# Antibody Fv variants against an antitoxin Xre/MbcA/ParS-like protein

The target is a bacterial antitoxin Xre/MbcA/ParS-like toxin-binding domain-containing protein.

Target sequence: MGGLKGRDLANMLGVSPPTVTRWSKGEADPTIDKQTAMAQLRWVAARLGDFYAPDEVRLWLQSPHPQLDGMRPYDLIVDGRTRDVLEVIERLDSGVYL

Starting Fv, numbered sequentially along each chain: VH: QVQLQESGPGLVKPSETLSLTCTVSGFLTGNDFLHWVRQAPGKGLEWLGVITDDEITHYNTPFTSRLTISVDTSKNQFSLKLSSVTAADTAVYYCARHIIGEFEHWGQGTLVTVSS VL: EIVLTQSPDFQSVTPKEKVTITCRASQSVSNYLHWYQQKPDQSPKLLIKHASTLESGIPSRFSGSGSGTDFTLTINSLEAEDAATYYCQQVYSEIKTFGQGTKLEIK

Structure prediction before any mutation:
Amino acid sequence: MGGLKGRDLANMLGVSPPTVTRWSKGEADPTIDKQTAMAQLRWVAARLGDFYAPDEVRLWLQSPHPQLDGMRPYDLIVDGRTRDVLEVIERLDSGVYL
Amino acid sequence: QVQLQESGPGLVKPSETLSLTCTVSGFLTGNDFLHWVRQAPGKGLEWLGVITDDEITHYNTPFTSRLTISVDTSKNQFSLKLSSVTAADTAVYYCARHIIGEFEHWGQGTLVTVSS
Amino acid sequence: EIVLTQSPDFQSVTPKEKVTITCRASQSVSNYLHWYQQKPDQSPKLLIKHASTLESGIPSRFSGSGSGTDFTLTINSLEAEDAATYYCQQVYSEIKTFGQGTKLEIK
């Protein structure tokens, strides 16, 4: 969903790809912070999928955005600022751009 | 106003390498997909490949052994190299830039003829 | 590889008539399908993205519909300037593909 791959999640969360693989297999548990960030990343990616293709969603999350003062959406999500990212997505959904 | 401009030789000999450069107006944003598309005379559009700002590439399957796409962010340029060309590679070559969430931009295209 | 098949390949049309062009994908592409217009000696121009979203600056007589494997581009009340070749493109895959094109000609 939303085109997020294990490599992308590992990079965004600051962990190794084998660590993400172990989480998906139930061989290890992520910390609560990592669990929350993963859930929010997947949820935001699903919302972006209404507007963008899967490869666009992956790049969008990892790229700096002027609407976010040059910050990357995944950094904001990991730092507990998912609301700021969602506000940008809400503008896309509403068609406010004129 | 020109947003993208293709440049390179208009004539390439068979078995040699076709080399093109696309110059992008302004700076690459980190949200860029940079595509090459070609169109043989009288034929349809053929997608060749893409490179992102972080240098991830994807090539159309028939071209995986012959095609290289690269980007030079310091020059706001991306390039195409297609090796071992034949007459079947004669086409208009377009570069295109897609910035996520923005209008898509195409170059005007450049004809490359493969002939002895 | 996702193959897109357009119908018809060619159509000659009287001005002010409604034109329908179809695109069928060999597998589901969800709504990740674009439509392009190309006039002779010009670069392709994006008309519709994500099956049904009209690009900024495109006249409202153009519309798109469909999802999954079956997509339609509609031109209501065709104008002379709409004589062109039309392409669908899927962007679901990391490897993009175009349909073979549909050439529209004005009678």

All structures and outcomes described here are model predictions rather than experimental measurements.

## Trial 1: VH G30D

VH G30D, in CDR-H1, makes the Fv less likely to bind, by the model, than the starting design, which serves as the reference. The glycine forms a backbone hydrogen bond to target S63. The aspartate variant cannot be placed reliably on the target, so the fate of that bond is unknown. The mutation is dropped.

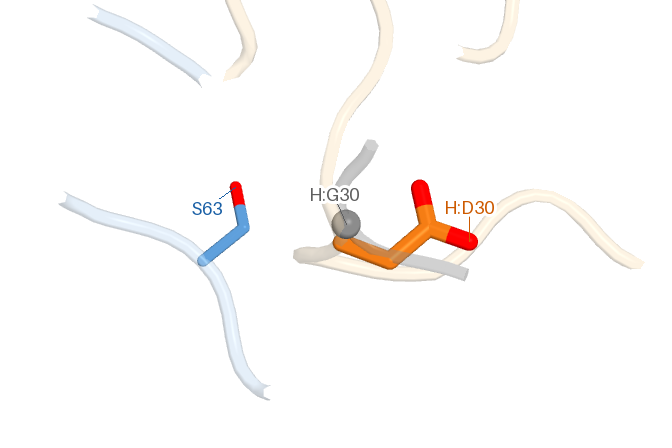
VH G30D beside target S63, with the old residue in gray, the new side chain in orange and the target in blue. Only one of the repeated predictions is pictured each time, with dashes for its possible hydrogen bonds; the text goes by what most predictions agree on, which may be fewer bonds.

## Trial 2: VH D32R

With VH D32R, the model rates binding as less likely, and the reference stands. This CDR-H1 aspartate only grazes target L59, and the mutant's pose is uncertain. So slight a contact does not explain the result, though a longer, oppositely charged side chain might disturb the loop.

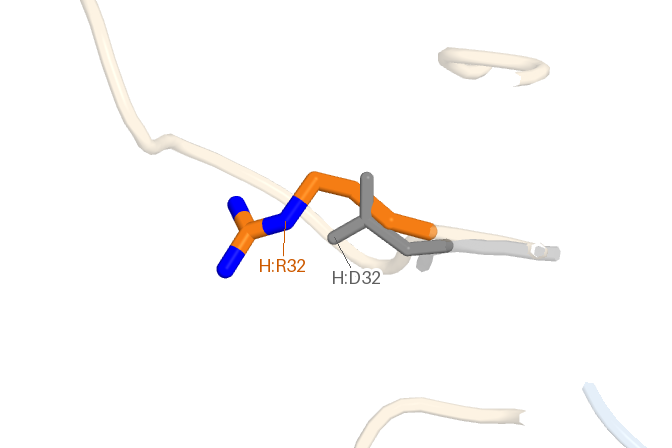
VH D32R, with the old binder laid onto the new pose and no target residue close enough to draw.

## Trial 3: VH N31Q

VH N31Q is more likely to bind, by the model, and becomes the reference. The CDR-H1 asparagine brushes target L59, W60, S63, P64 and H65, whereas the glutamine hydrogen-bonds to S63 and H65. Its extra methylene probably brings the same amide group within reach of these polar loop residues.

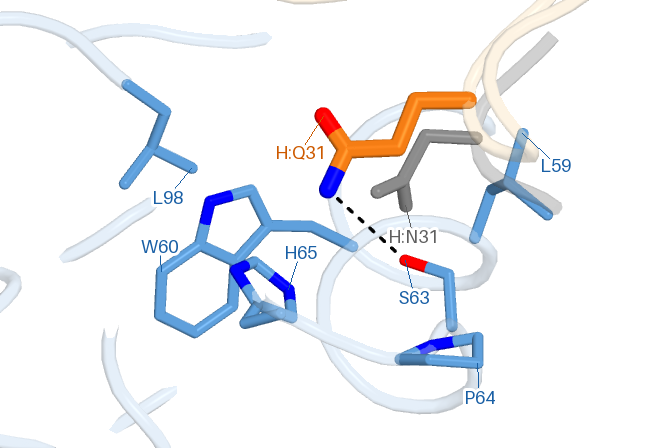
VH N31Q among target L59, W60, S63, P64 and H65.

## Trial 4: VH G101W

Predicted binding becomes far less likely with VH G101W, so the glycine stays. It lies in CDR-H3, in faint contact with target Y52, and the tryptophan variant has no dependable pose. There may be no room for an indole ring here, or the loop may need the backbone freedom of glycine.

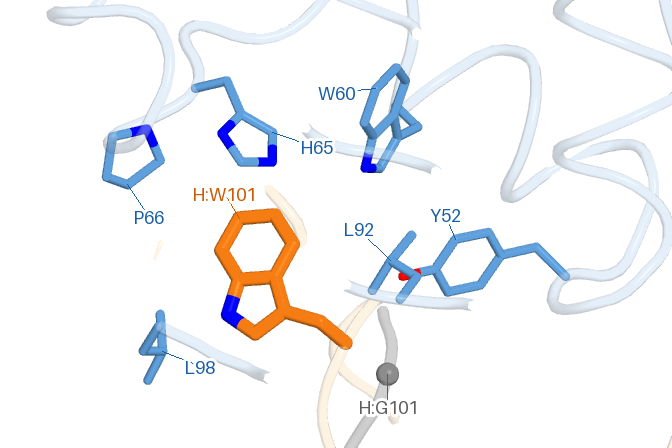
VH G101W with target Y52, W60, H65, P66, L92 and L98.

## Trial 5: VH Q31W

The model finds VH Q31W less likely to bind than the reference, which keeps its glutamine. The mutation removes the amide that hydrogen-bonds to target S63 and H65, and no trustworthy arrangement emerges. A rigid aromatic side chain presumably cannot reproduce that polar fit.

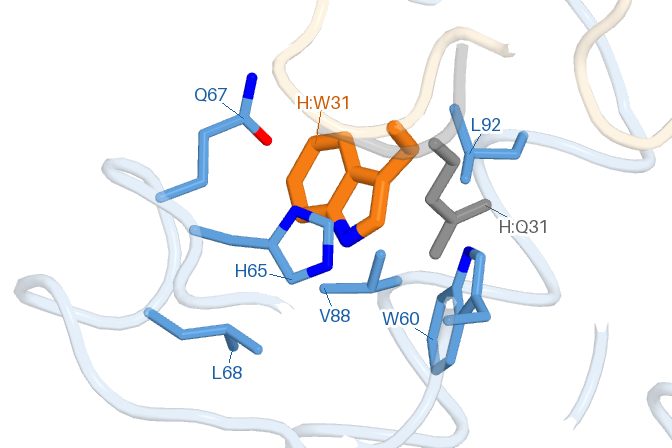
VH Q31W, with the old binder laid onto the new pose, near target W60, H65, Q67 and L68.

## Trial 6: VH I100M

VH I100M lowers the modelled likelihood of binding and is not kept. In CDR-H3, the isoleucine nestles against target Y52, E56, L59 and W60, a largely hydrophobic patch. The methionine's contacts cannot be assigned with confidence. Since it too is nonpolar, but unbranched and more flexible, shape may matter as well as hydrophobicity.

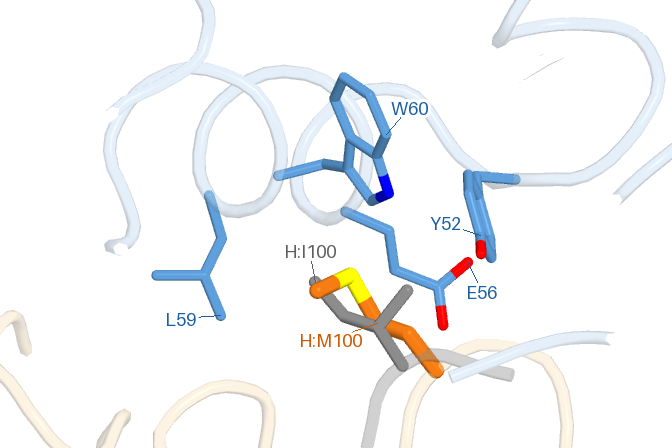
VH I100M with target Y52, E56, L59 and W60.

## Trial 7: VH I56L and VL Y92F/E94M

Together, VH I56L and VL Y92F/E94M leave the Fv far less likely to bind, by the model, and none is carried forward. In the reference, VH I56 in CDR-H2 skims target R58, and VL Y92 in CDR-L3 skims target P54. VL E94, paired with target K5 and R58 in the starting design, here forms a salt bridge with target R7.

The mutant's placement is uncertain. Losing a negative charge beside these basic residues is a plausible cause, but the trial does not separate the three mutations.

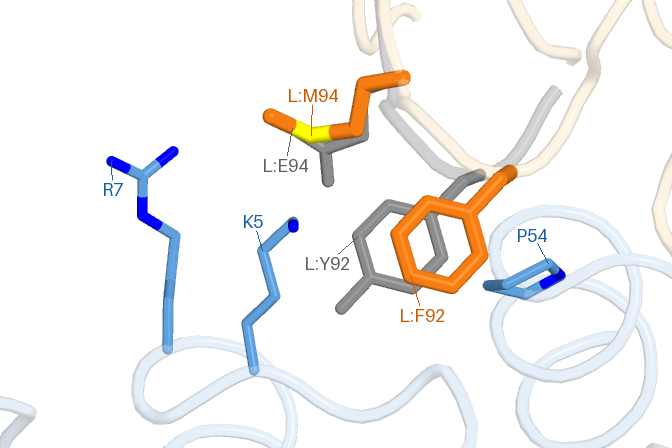
VL Y92F/E94M with target K5, R7 and P54.

## Trial 8: VH F33L

By the model, VH F33L is less likely to bind, so the reference is unchanged. The CDR-H1 phenylalanine lies across target D55, E56 and L59 on a helix, while leucine retains only L59. The broad ring appears to cover a stretch of helix that the smaller side chain cannot span.

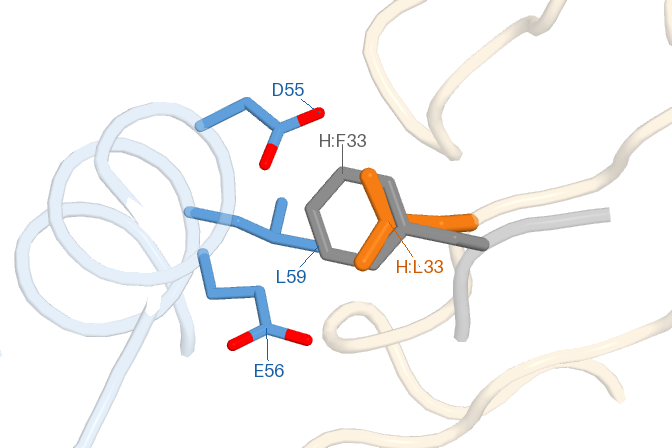
VH F33L against target D55, E56 and L59.

## Trial 9: VH I100R

An Fv carrying VH I100R is far less likely to bind in the model and is set aside. The isoleucine's packing against target Y52, E56, L59 and W60 gives way to an unreliable pose. Although target E56 offers an opposite charge, burying a long, charged side chain among the hydrophobic residues probably costs too much.

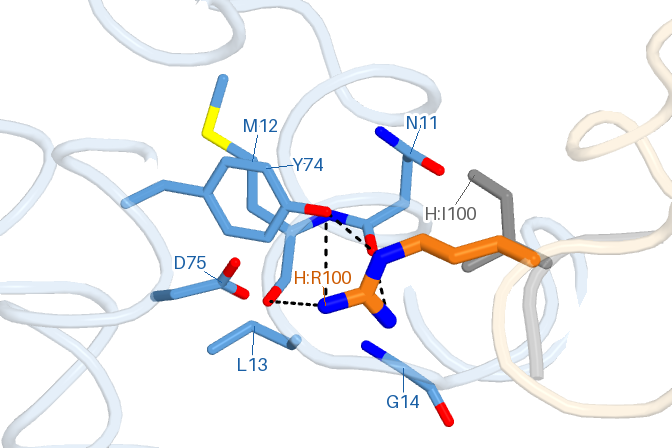
VH I100R, with the old binder laid onto the new pose, near target N11, M12, L13, G14, Y74 and D75.

## Trial 10: VL N31K

VL N31K raises the predicted likelihood of binding and joins VH N31Q in the reference. The CDR-L1 asparagine has no consistent contact with the target. Lysine rests against target D50 and hydrogen-bonds to its backbone, so added reach is a likely explanation. Its positive charge may also suit this acidic residue, although no salt bridge is modelled.

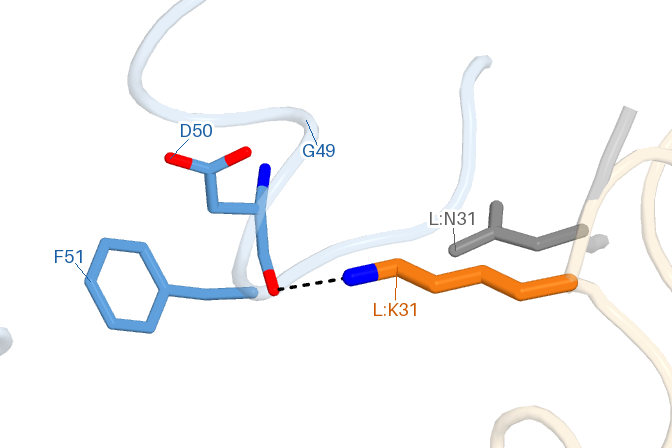
VL N31K beside target G49, D50 and F51.

## Trial 11: VH F33N/I100V and VL Y92F

Combining VH F33N/I100V with VL Y92F makes binding far less likely, by the model, and the reference holds. Beforehand, VH F33 covers target D55, E56 and L59, VH I100 fills the patch around target Y52 and W60, and VL Y92 leans on target P54. Afterward, the model cannot settle on a pose. Shrinking both VH side chains could strip away central packing, but no mutation can be blamed individually.

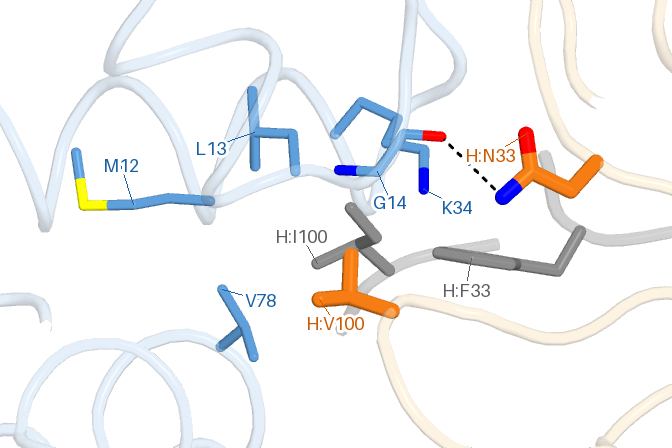
VH F33N/I100V, with the old binder laid onto the new pose, near target M12, L13, G14, K34 and V78.

## Trial 12: VH G30D

On the current reference, VH G30D is again less likely to bind, by the model, and is dropped. The glycine now makes only glancing contact with target L59 and S63. Aspartate packs against target P64, while VH T52 in CDR-H2 loses its packing on target L59. In this background, the new contact may not offset the lost one.

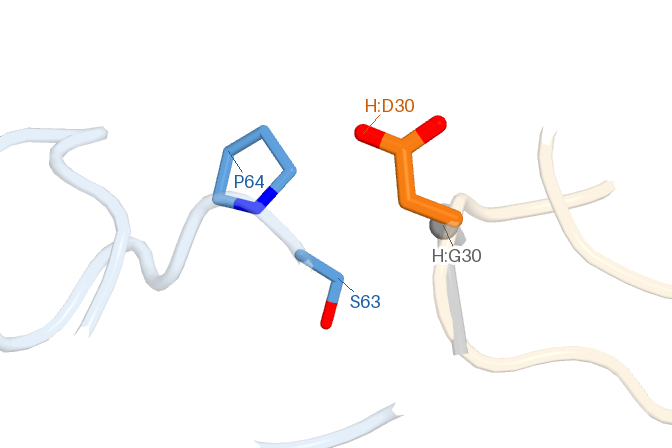
VH G30D with target S63 and P64.

## Trial 13: VH I100L

The model judges VH I100L less likely to bind, and isoleucine remains. Both isomers pack against target Y52, E56, L59 and W60, so the contacts do not explain the difference. Taken with the methionine and arginine results, this suggests a preference for isoleucine's nonpolar, beta-branched shape.

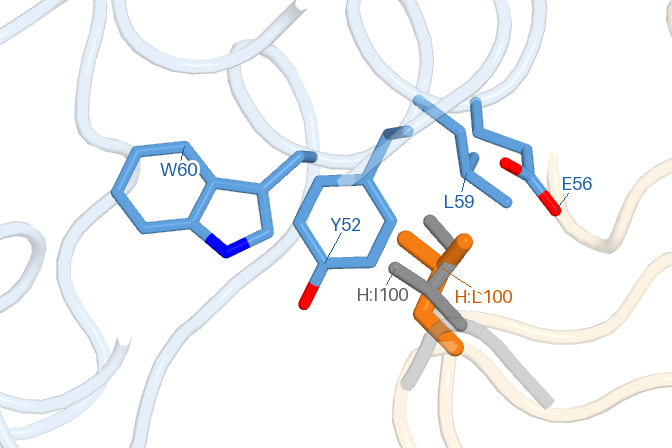
VH I100L against target Y52, E56, L59 and W60.

## Trial 14: VH G30D/D53G and VL E94D

With VH G30D/D53G and VL E94D, the Fv is more likely to bind, by the model, and all three enter the reference. VH D30 again trades glycine's light contacts for packing on target P64. In CDR-H2, VH D53 has no stable target contact, and its glycine replacement just reaches target L59. VH D54 takes over from VH T52 in packing on that leucine, while VH H98 stops packing against target E56.

VL D94 keeps the glutamate's salt bridges to target K5 and R58, but loses its packing on R58 and sits near the like charge of target D55. Since VH G30D alone fares worse, the gain presumably depends on one or both companions. VH G53 might let its loop settle differently, but no variant isolates it.

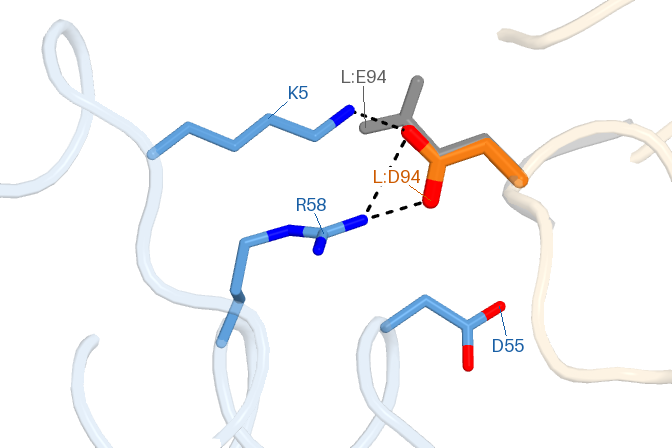
VL E94D with target K5, D55 and R58.

## Trial 15: VL Y92N

VL Y92N is about as likely to bind as the reference, by the model, and is not adopted. The tyrosine packs against target P54, which asparagine only brushes, and VL Y32 loses its packing on target Y52. These contacts seem to contribute little in this background.

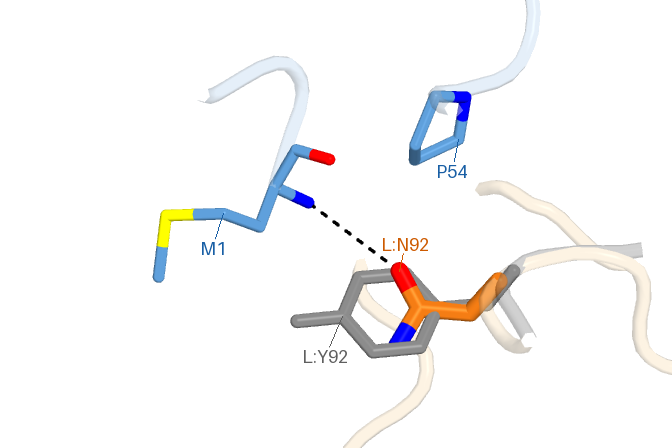
VL Y92N with target M1 and P54.

## Final design: VH G30D/N31Q/D53G and VL N31K/E94D

The best design overall comes from trial 14. By the model, it is far more likely to bind than the starting Fv, and its interface is predicted with moderate confidence.

Final sequence: VH: QVQLQESGPGLVKPSETLSLTCTVSGFLTDQDFLHWVRQAPGKGLEWLGVITGDEITHYNTPFTSRLTISVDTSKNQFSLKLSSVTAADTAVYYCARHIIGEFEHWGQGTLVTVSS VL: EIVLTQSPDFQSVTPKEKVTITCRASQSVSKYLHWYQQKPDQSPKLLIKHASTLESGIPSRFSGSGSGTDFTLTINSLEAEDAATYYCQQVYSDIKTFGQGTKLEIK

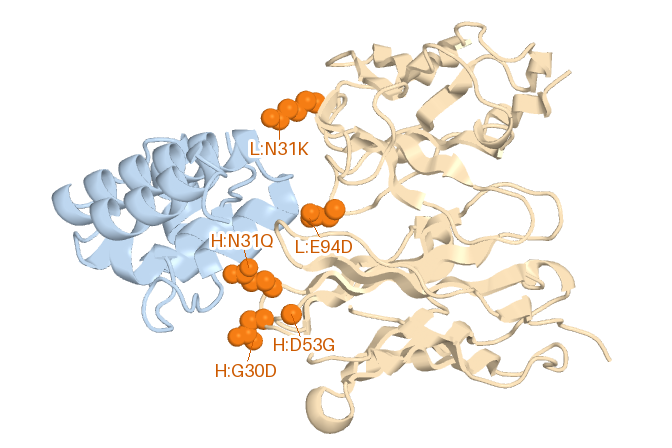
The whole final complex, with the target in pale blue, the binder in pale orange and side chains that differ from the start as orange spheres.

## What this target wants from a binder

The predictions favor a closely fitted hydrophobic center: isoleucine at VH 100 against target Y52, E56, L59 and W60, and phenylalanine at VH 33 across target D55, E56 and L59.

Around it, they favor polar side chains with enough reach, namely glutamine at VH 31 for target S63 and H65, and lysine at VL 31 for target D50. An acidic residue at VL 94 pairs with target K5 and R58, though it is never varied alone. VH H98 hydrogen-bonds to target E56 and VL K96 forms a salt bridge with target D55, both untested by mutation. VL 92 tolerates asparagine in place of tyrosine.

The predictions disfavor tryptophan at VH 31 or 101, arginine at VH 32 or 100, leucine at VH 33, and even conservative replacements of VH I100. Aspartate at VH 30 is disfavored alone and appears in a favored design only alongside VH D53G and VL E94D.